# Minibinder variants against an archaeal ArsR family regulator

Target, an ArsR family transcriptional regulator from a Thermoproteota archaeon: MKRWVRALFERLESEGFTHEVLVDDVVDELMALGFAYSTARQKLRELVARGLLERVDRKGKVLKIKRREIER

Starting design, a 91-residue minibinder: MVSNLSKKSAKALIKILEKEIKKLKKQIRKVAKKGGMEVTFIETPRGIVMYLEKIGPVSEETYIKNRIKALRLQRPYHRASRLAVEARKAA

Predicted complex (target, then binder):
Amino acid sequence: MKRWVRALFERLESEGFTHEVLVDDVVDELMALGFAYSTARQKLRELVARGLLERVDRKGKVLKIKRREIER
Amino acid sequence: MVSNLSKKSAKALIKILEKEIKKLKKQIRKVAKKGGMEVTFIETPRGIVMYLEKIGPVSEETYIKNRIKALRLQRPYHRASRLAVEARKAA
């Protein structure tokens, strides 16, 4: 698992996001790790494609954190 | 910042934070009910986390709108709970 992925989920957990998180909050935390906004959006799509985050709603604003896949 | 507080100031901060935590819990419960959800608050060493479970028949729009509102309140709620833990150590 890439270091930025581990760092992201550690930051989310430290902010109390253990089960679900907003897309906006994931992007904000990726930017806090040093990524530009466009890059943060691409990395968010990567996390969804890899199954580490799962879209909950049709508009894709709420993400489920797939802890089993993160820990694998 | 919190580690530099006097015991008297830490006790005053605890009272403020406990009131804010109670207010935020009420807001989260209200929003969850509107969205057909039950909320559970679980205490952890790092602060309090919340879980939202859909239990009622509401429209998808109403459910998602209120779920987003509840999740927006999670960060300030969790932060207040963590600050309260730190203030109790200083008191």

The site spans target residues Glu13 to Glu29, a largely acidic stretch that includes Phe17 and Leu22, and the loop and strand from Val56 to Val62. The starting binder meets it mainly through helix 2, with Tyr51 on strand 2 resting against target His19.

All structures here, and all gains, losses and ties in binding, are computed rather than measured. Each variant is made from the best design so far, called the template, and compared with it. Changes always refer to binder residues.

## I64T

With I64T, the binder is predicted to bind about as well as before. Ile64, on helix 2, packs against target Asp57, while the smaller threonine only grazes it. That packing seems to contribute little, and the template stays.

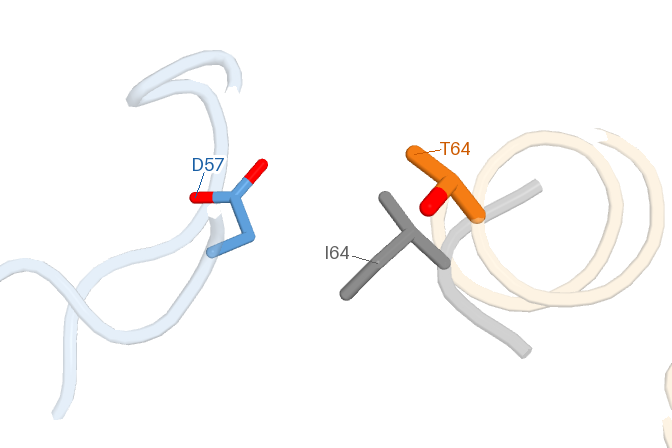
I64T beside target Asp57, with the old side chain gray, the new one orange and target residues blue, as in all close-ups. In every panel, a dashed line is a polar contact in that particular model; the text counts only contacts that most of the models share.

## I64E

After I64E, the modelled binder holds the target more tightly. Position 64 trades its packing on target Asp57 for light contact with Arg58 and Lys59, whose positive charges plausibly favor a glutamate. Elsewhere, binder Arg46 gains a salt bridge to target Glu71, binder Gln74 moves its backbone hydrogen bond from target Gly16 to Glu20, and binder His78 bonds to the Gly16 backbone. This variant becomes the template.

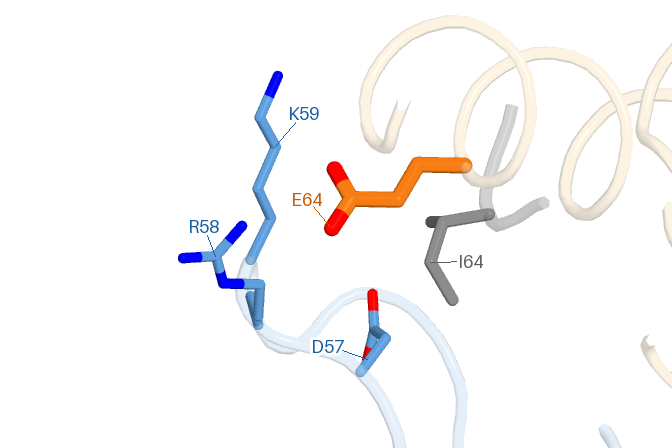
I64E with target Asp57, Arg58 and Lys59.

## R46N and L71K

The complex with the R46N and L71K variant is predicted to be far weaker, and no reliable binding arrangement emerges. In the template, the binder's loop residue Arg46 forms salt bridges with target Glu13 and Glu71, though it lies near the target's positive Arg67. Binder Leu71, on helix 2, packs against target Glu20, Leu22 and Val62. Losing the bridges or putting a charge on that largely nonpolar patch could each be responsible. Neither change is kept.

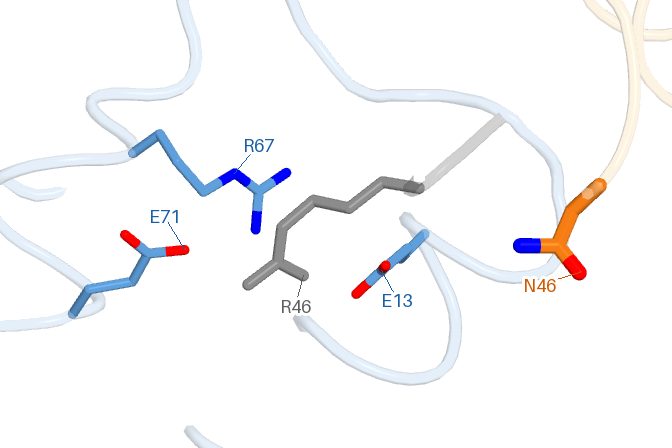
R46N, with the variant laid onto the earlier design's pose, near target Glu13, Arg67 and Glu71.

## L52K

Following L52K, predicted binding is reduced. Leu52, on strand 2, only brushes target Glu20, and lysine makes no lasting contact. Binder Arg46 loses its bridge to target Glu71, and Gln74 shifts its hydrogen bond back to target Gly16. The cost may therefore be indirect, through how the binder sits. Leu52 stays.

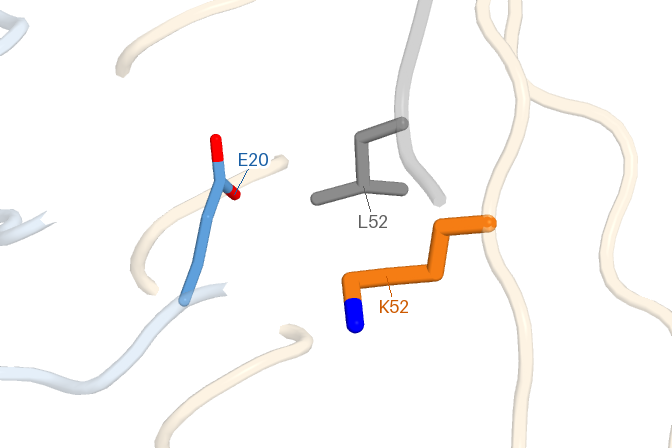
L52K near target Glu20.

## R79A

As for R79A, the binder is expected to bind worse. Arg79, on helix 2, forms a salt bridge with target Glu15, whereas alanine has neither the charge nor the reach. The lost pairing is the likely cause, and the change is dropped.

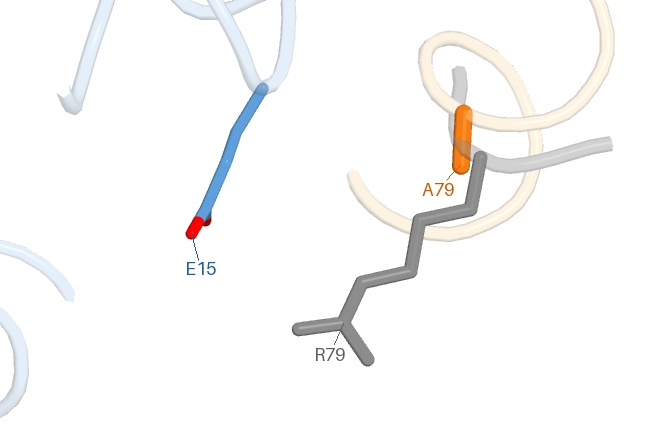
R79A with target Glu15.

## E64S and L71A

After E64S and L71A, the predicted hold on the target is far looser, with no dependable placement of the binder. Serine removes the negative charge near target Arg58 and Lys59, and alanine removes most of the side chain that covers target Glu20, Leu22 and Val62. Their separate costs are unknown, and the template is unchanged.

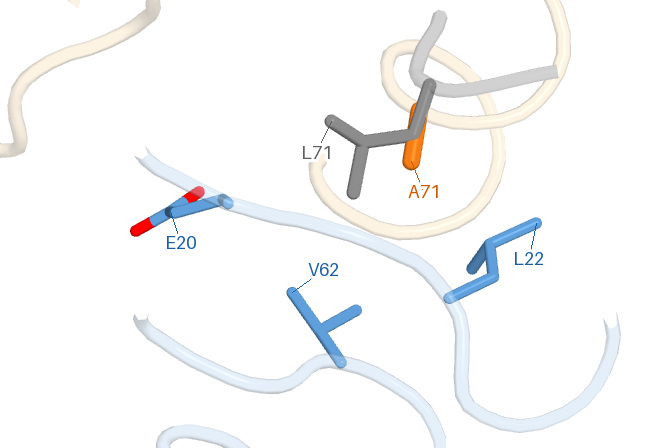
L71A with target Glu20, Leu22 and Val62.

## L71V

The L71V variant forms a weaker complex in the model. Valine still packs on target Glu20 and Leu22, but touches Val21 in place of Val62. Binder Glu64 gains a hydrogen bond to the target Arg58 backbone, without making up the difference. Nonpolar character alone appears insufficient here, and leucine's extra reach probably matters. Leu71 stays.

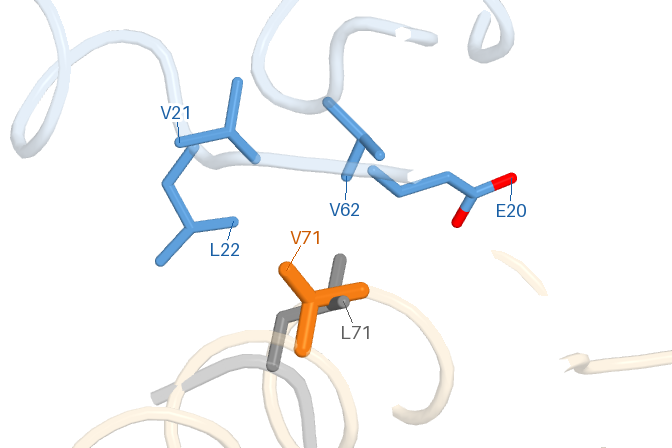
L71V among target Glu20, Val21, Leu22 and Val62.

## R67Y

Following R67Y, predicted binding falls sharply, and the model cannot place the binder with confidence. Binder Arg67, on helix 2, forms a salt bridge with target Glu20. Tyrosine cannot supply that charge, and its rigid ring may also fit poorly. The change is discarded.

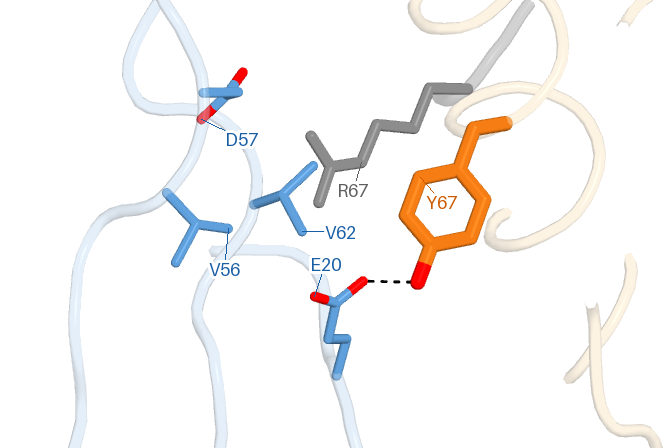
R67Y with target Glu20, Val56, Asp57 and Val62.

## E64Q

With E64Q, the binder ends up binding worse in the prediction. Glutamine skims target Asp57 instead of Arg58 and Lys59. Because it is nearly the same size as glutamate but neutral, the result points to charge as the useful property at position 64. Glu64 stays.

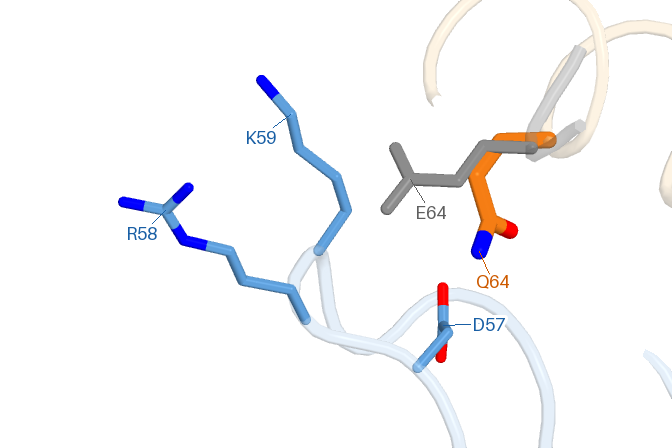
E64Q with target Asp57, Arg58 and Lys59.

## R67K and H78L

After R67K and H78L, the binder is predicted to grip more tightly. Lys67 preserves the salt bridge to target Glu20. Further along helix 2, Leu78 gives up histidine's hydrogen bond to the target Gly16 backbone but packs on both Gly16 and Phe17, a natural partner for a nonpolar side chain. Binder Glu64 gains a hydrogen bond to the target Arg58 backbone while nearing the like-charged Asp57, and binder Arg75 loses its bridge to target Glu15. The gain cannot be assigned to either change alone, and both enter the template.

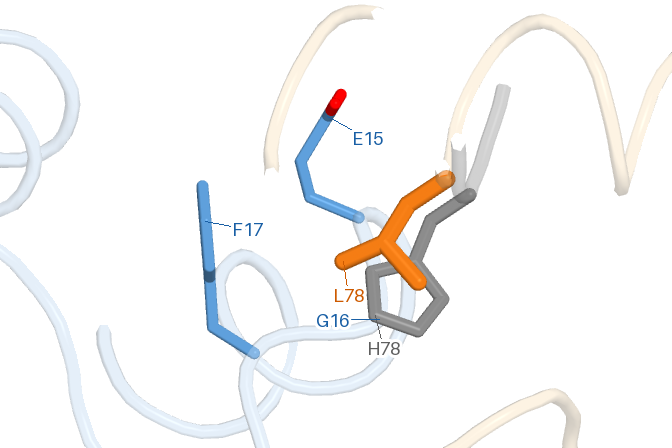
H78L with target Glu15, Gly16 and Phe17.

## L71Q

The modelled complex with the L71Q variant is much weaker. Glutamine still packs on target Leu22 and Val62 and replaces packing on Glu20 with a hydrogen bond, while binder Arg75 regains its bridge to target Glu15. These additions apparently cannot pay for setting a polar amide against nonpolar side chains. The template keeps leucine.

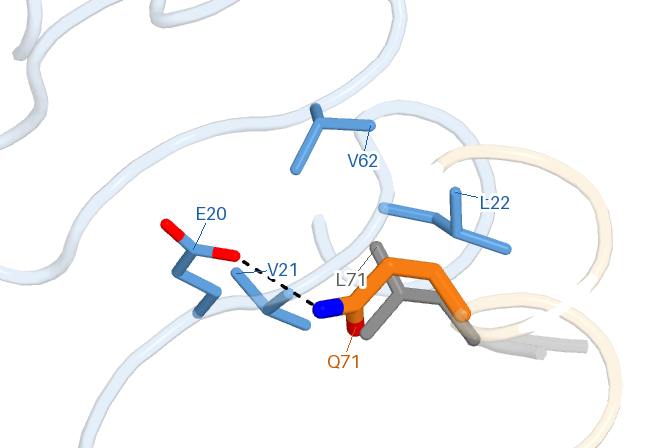
L71Q among target Glu20, Val21, Leu22 and Val62.

## N4S

Following N4S, predicted binding is essentially unaltered. Position 4 lies in a loop near the binder's N-terminus, where neither residue makes steady contact with the target. The change is not adopted.

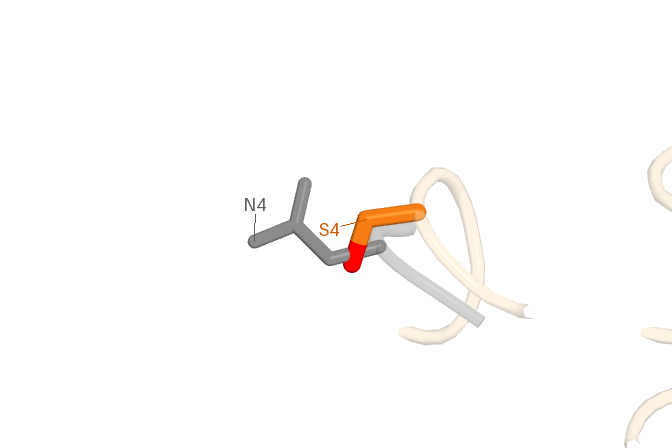
N4S, with no target residue close enough to be drawn.

## E64R

As for E64R, the binder is computed to bind far worse. Glu64 packs on target Arg58 and bonds to its backbone, whereas arginine packs on Lys59 instead. Binder Glu60 also loses its packing on Arg58. Although the change removes the like-charge pairing with target Asp57, a positive side chain is probably unwelcome beside the loop's basic residues. Glu64 remains.

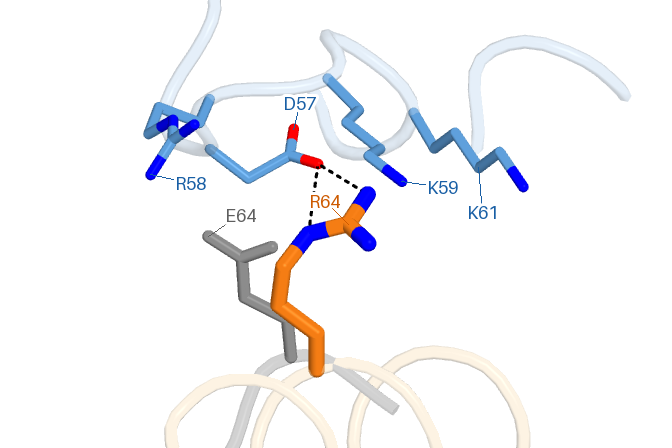
E64R with target Asp57, Arg58, Lys59 and Lys61.

## E61D

After E61D, the predicted hold on the target is tighter. Glu61, on helix 2, has no steady target contact, but aspartate forms a salt bridge with target Arg58. The charge is the same, so the shorter side chain presumably positions it better. Asp61 joins the template.

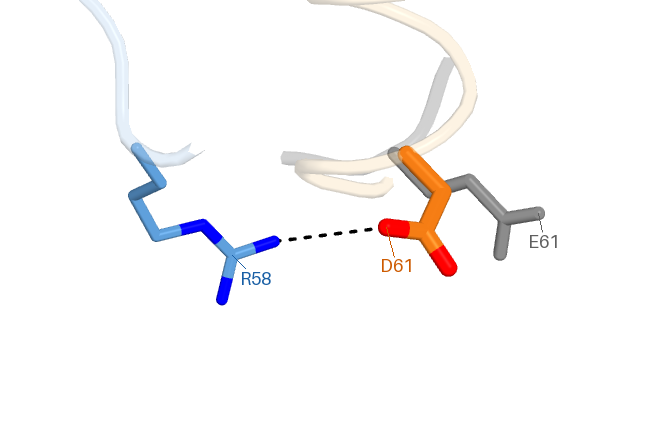
E61D with target Arg58.

## I48E

The complex with the I48E variant is predicted to be tighter. Ile48, on strand 2, lightly touches target Gly16 and Thr18, while glutamate makes no lasting contact. Binder Val49 now packs on target Gly16, and Glu64 on target Asp57. However, binder Arg72 approaches the positive target Lys61, and Arg82 loses a bridge to target Glu15. These mixed shifts do not clearly explain the gain. The change is carried forward.

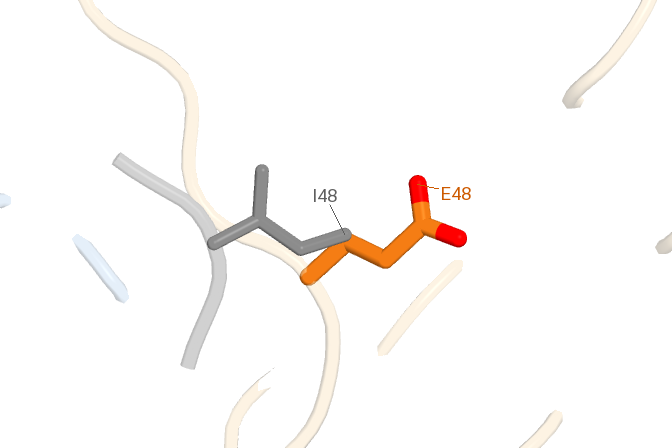
I48E, with no target residue close enough to be drawn.

## Q74I

Following Q74I, computed binding is greatly reduced. Isoleucine keeps this helix 2 position packed on target Phe17 but cannot make glutamine's hydrogen bond to the Glu20 backbone. Binder Tyr51, Glu60 and Leu71 also lose their packing on target His19, Arg58 and Glu20, respectively. This suggests that the bond helps seat the whole interface. Gln74 stays.

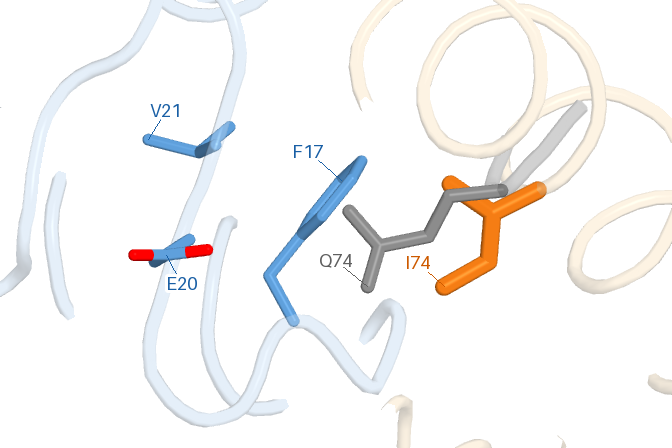
Q74I with target Phe17, Glu20 and Val21.

## E38R

With E38R, predicted binding ends up about where it was. Neither residue at this strand 1 position engages the target, which probably explains why reversing the charge matters little. The template is unchanged.

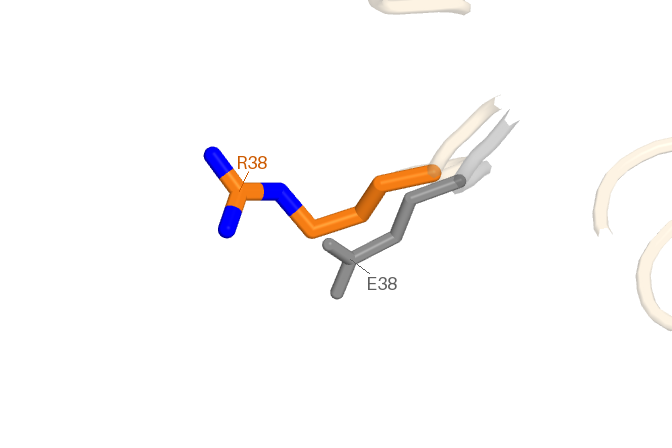
E38R, with no target residue close enough to be drawn.

## Y51R

After Y51R, the binder is expected to hold on about as tightly as the template. Arginine packs on target His19 as tyrosine does, so this contact seems not to need an aromatic ring. Tyr51 is retained.

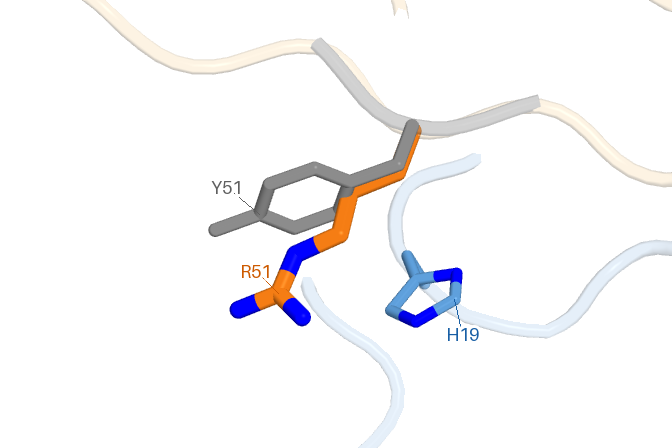
Y51R with target His19.

## The final design

The best design overall carries I48E, E61D, I64E, R67K and H78L. It is predicted to bind far better than the starting design, with a confidently modelled interface.

Final sequence: MVSNLSKKSAKALIKILEKEIKKLKKQIRKVAKKGGMEVTFIETPRGEVMYLEKIGPVSEDTYEKNKIKALRLQRPYLRASRLAVEARKAA

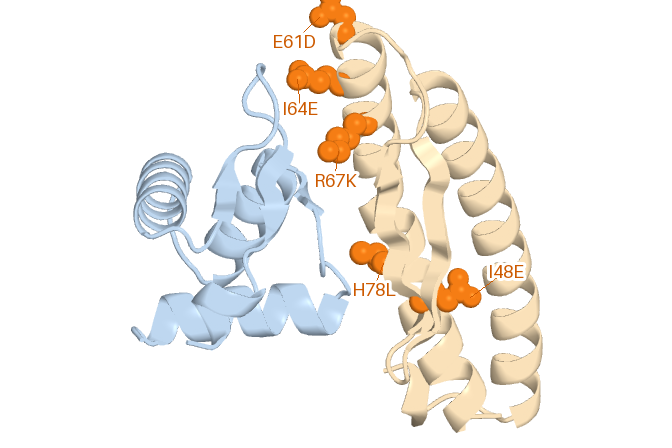
The final complex, with the target pale blue, the binder pale orange and side chains that differ from the start shown as orange spheres.

## What this target wants from a binder

The predictions favor an interface carried by helix 2, with leucine at 71 against target Leu22 and Val62, and glutamine at 74 bonding to the target Glu20 backbone. Position 67 suits a positive side chain that pairs with target Glu20. Leucine at 78 fits against target Phe17, although it is tested only alongside R67K.

Charge preferences are local. Binder Asp61 and Glu64 suit the target's Arg58 loop, while the acidic stretch suits arginines. Binder Arg75, never varied, bridges to target Asp25 and Glu29, and removing Arg79 weakens predicted binding.

The models argue against a shorter or polar residue at 71, isoleucine at 74, tyrosine at 67, lysine at 52, and loss or reversal of the negative charge at 64. Positions 4, 38 and 51 tolerate the changes tried.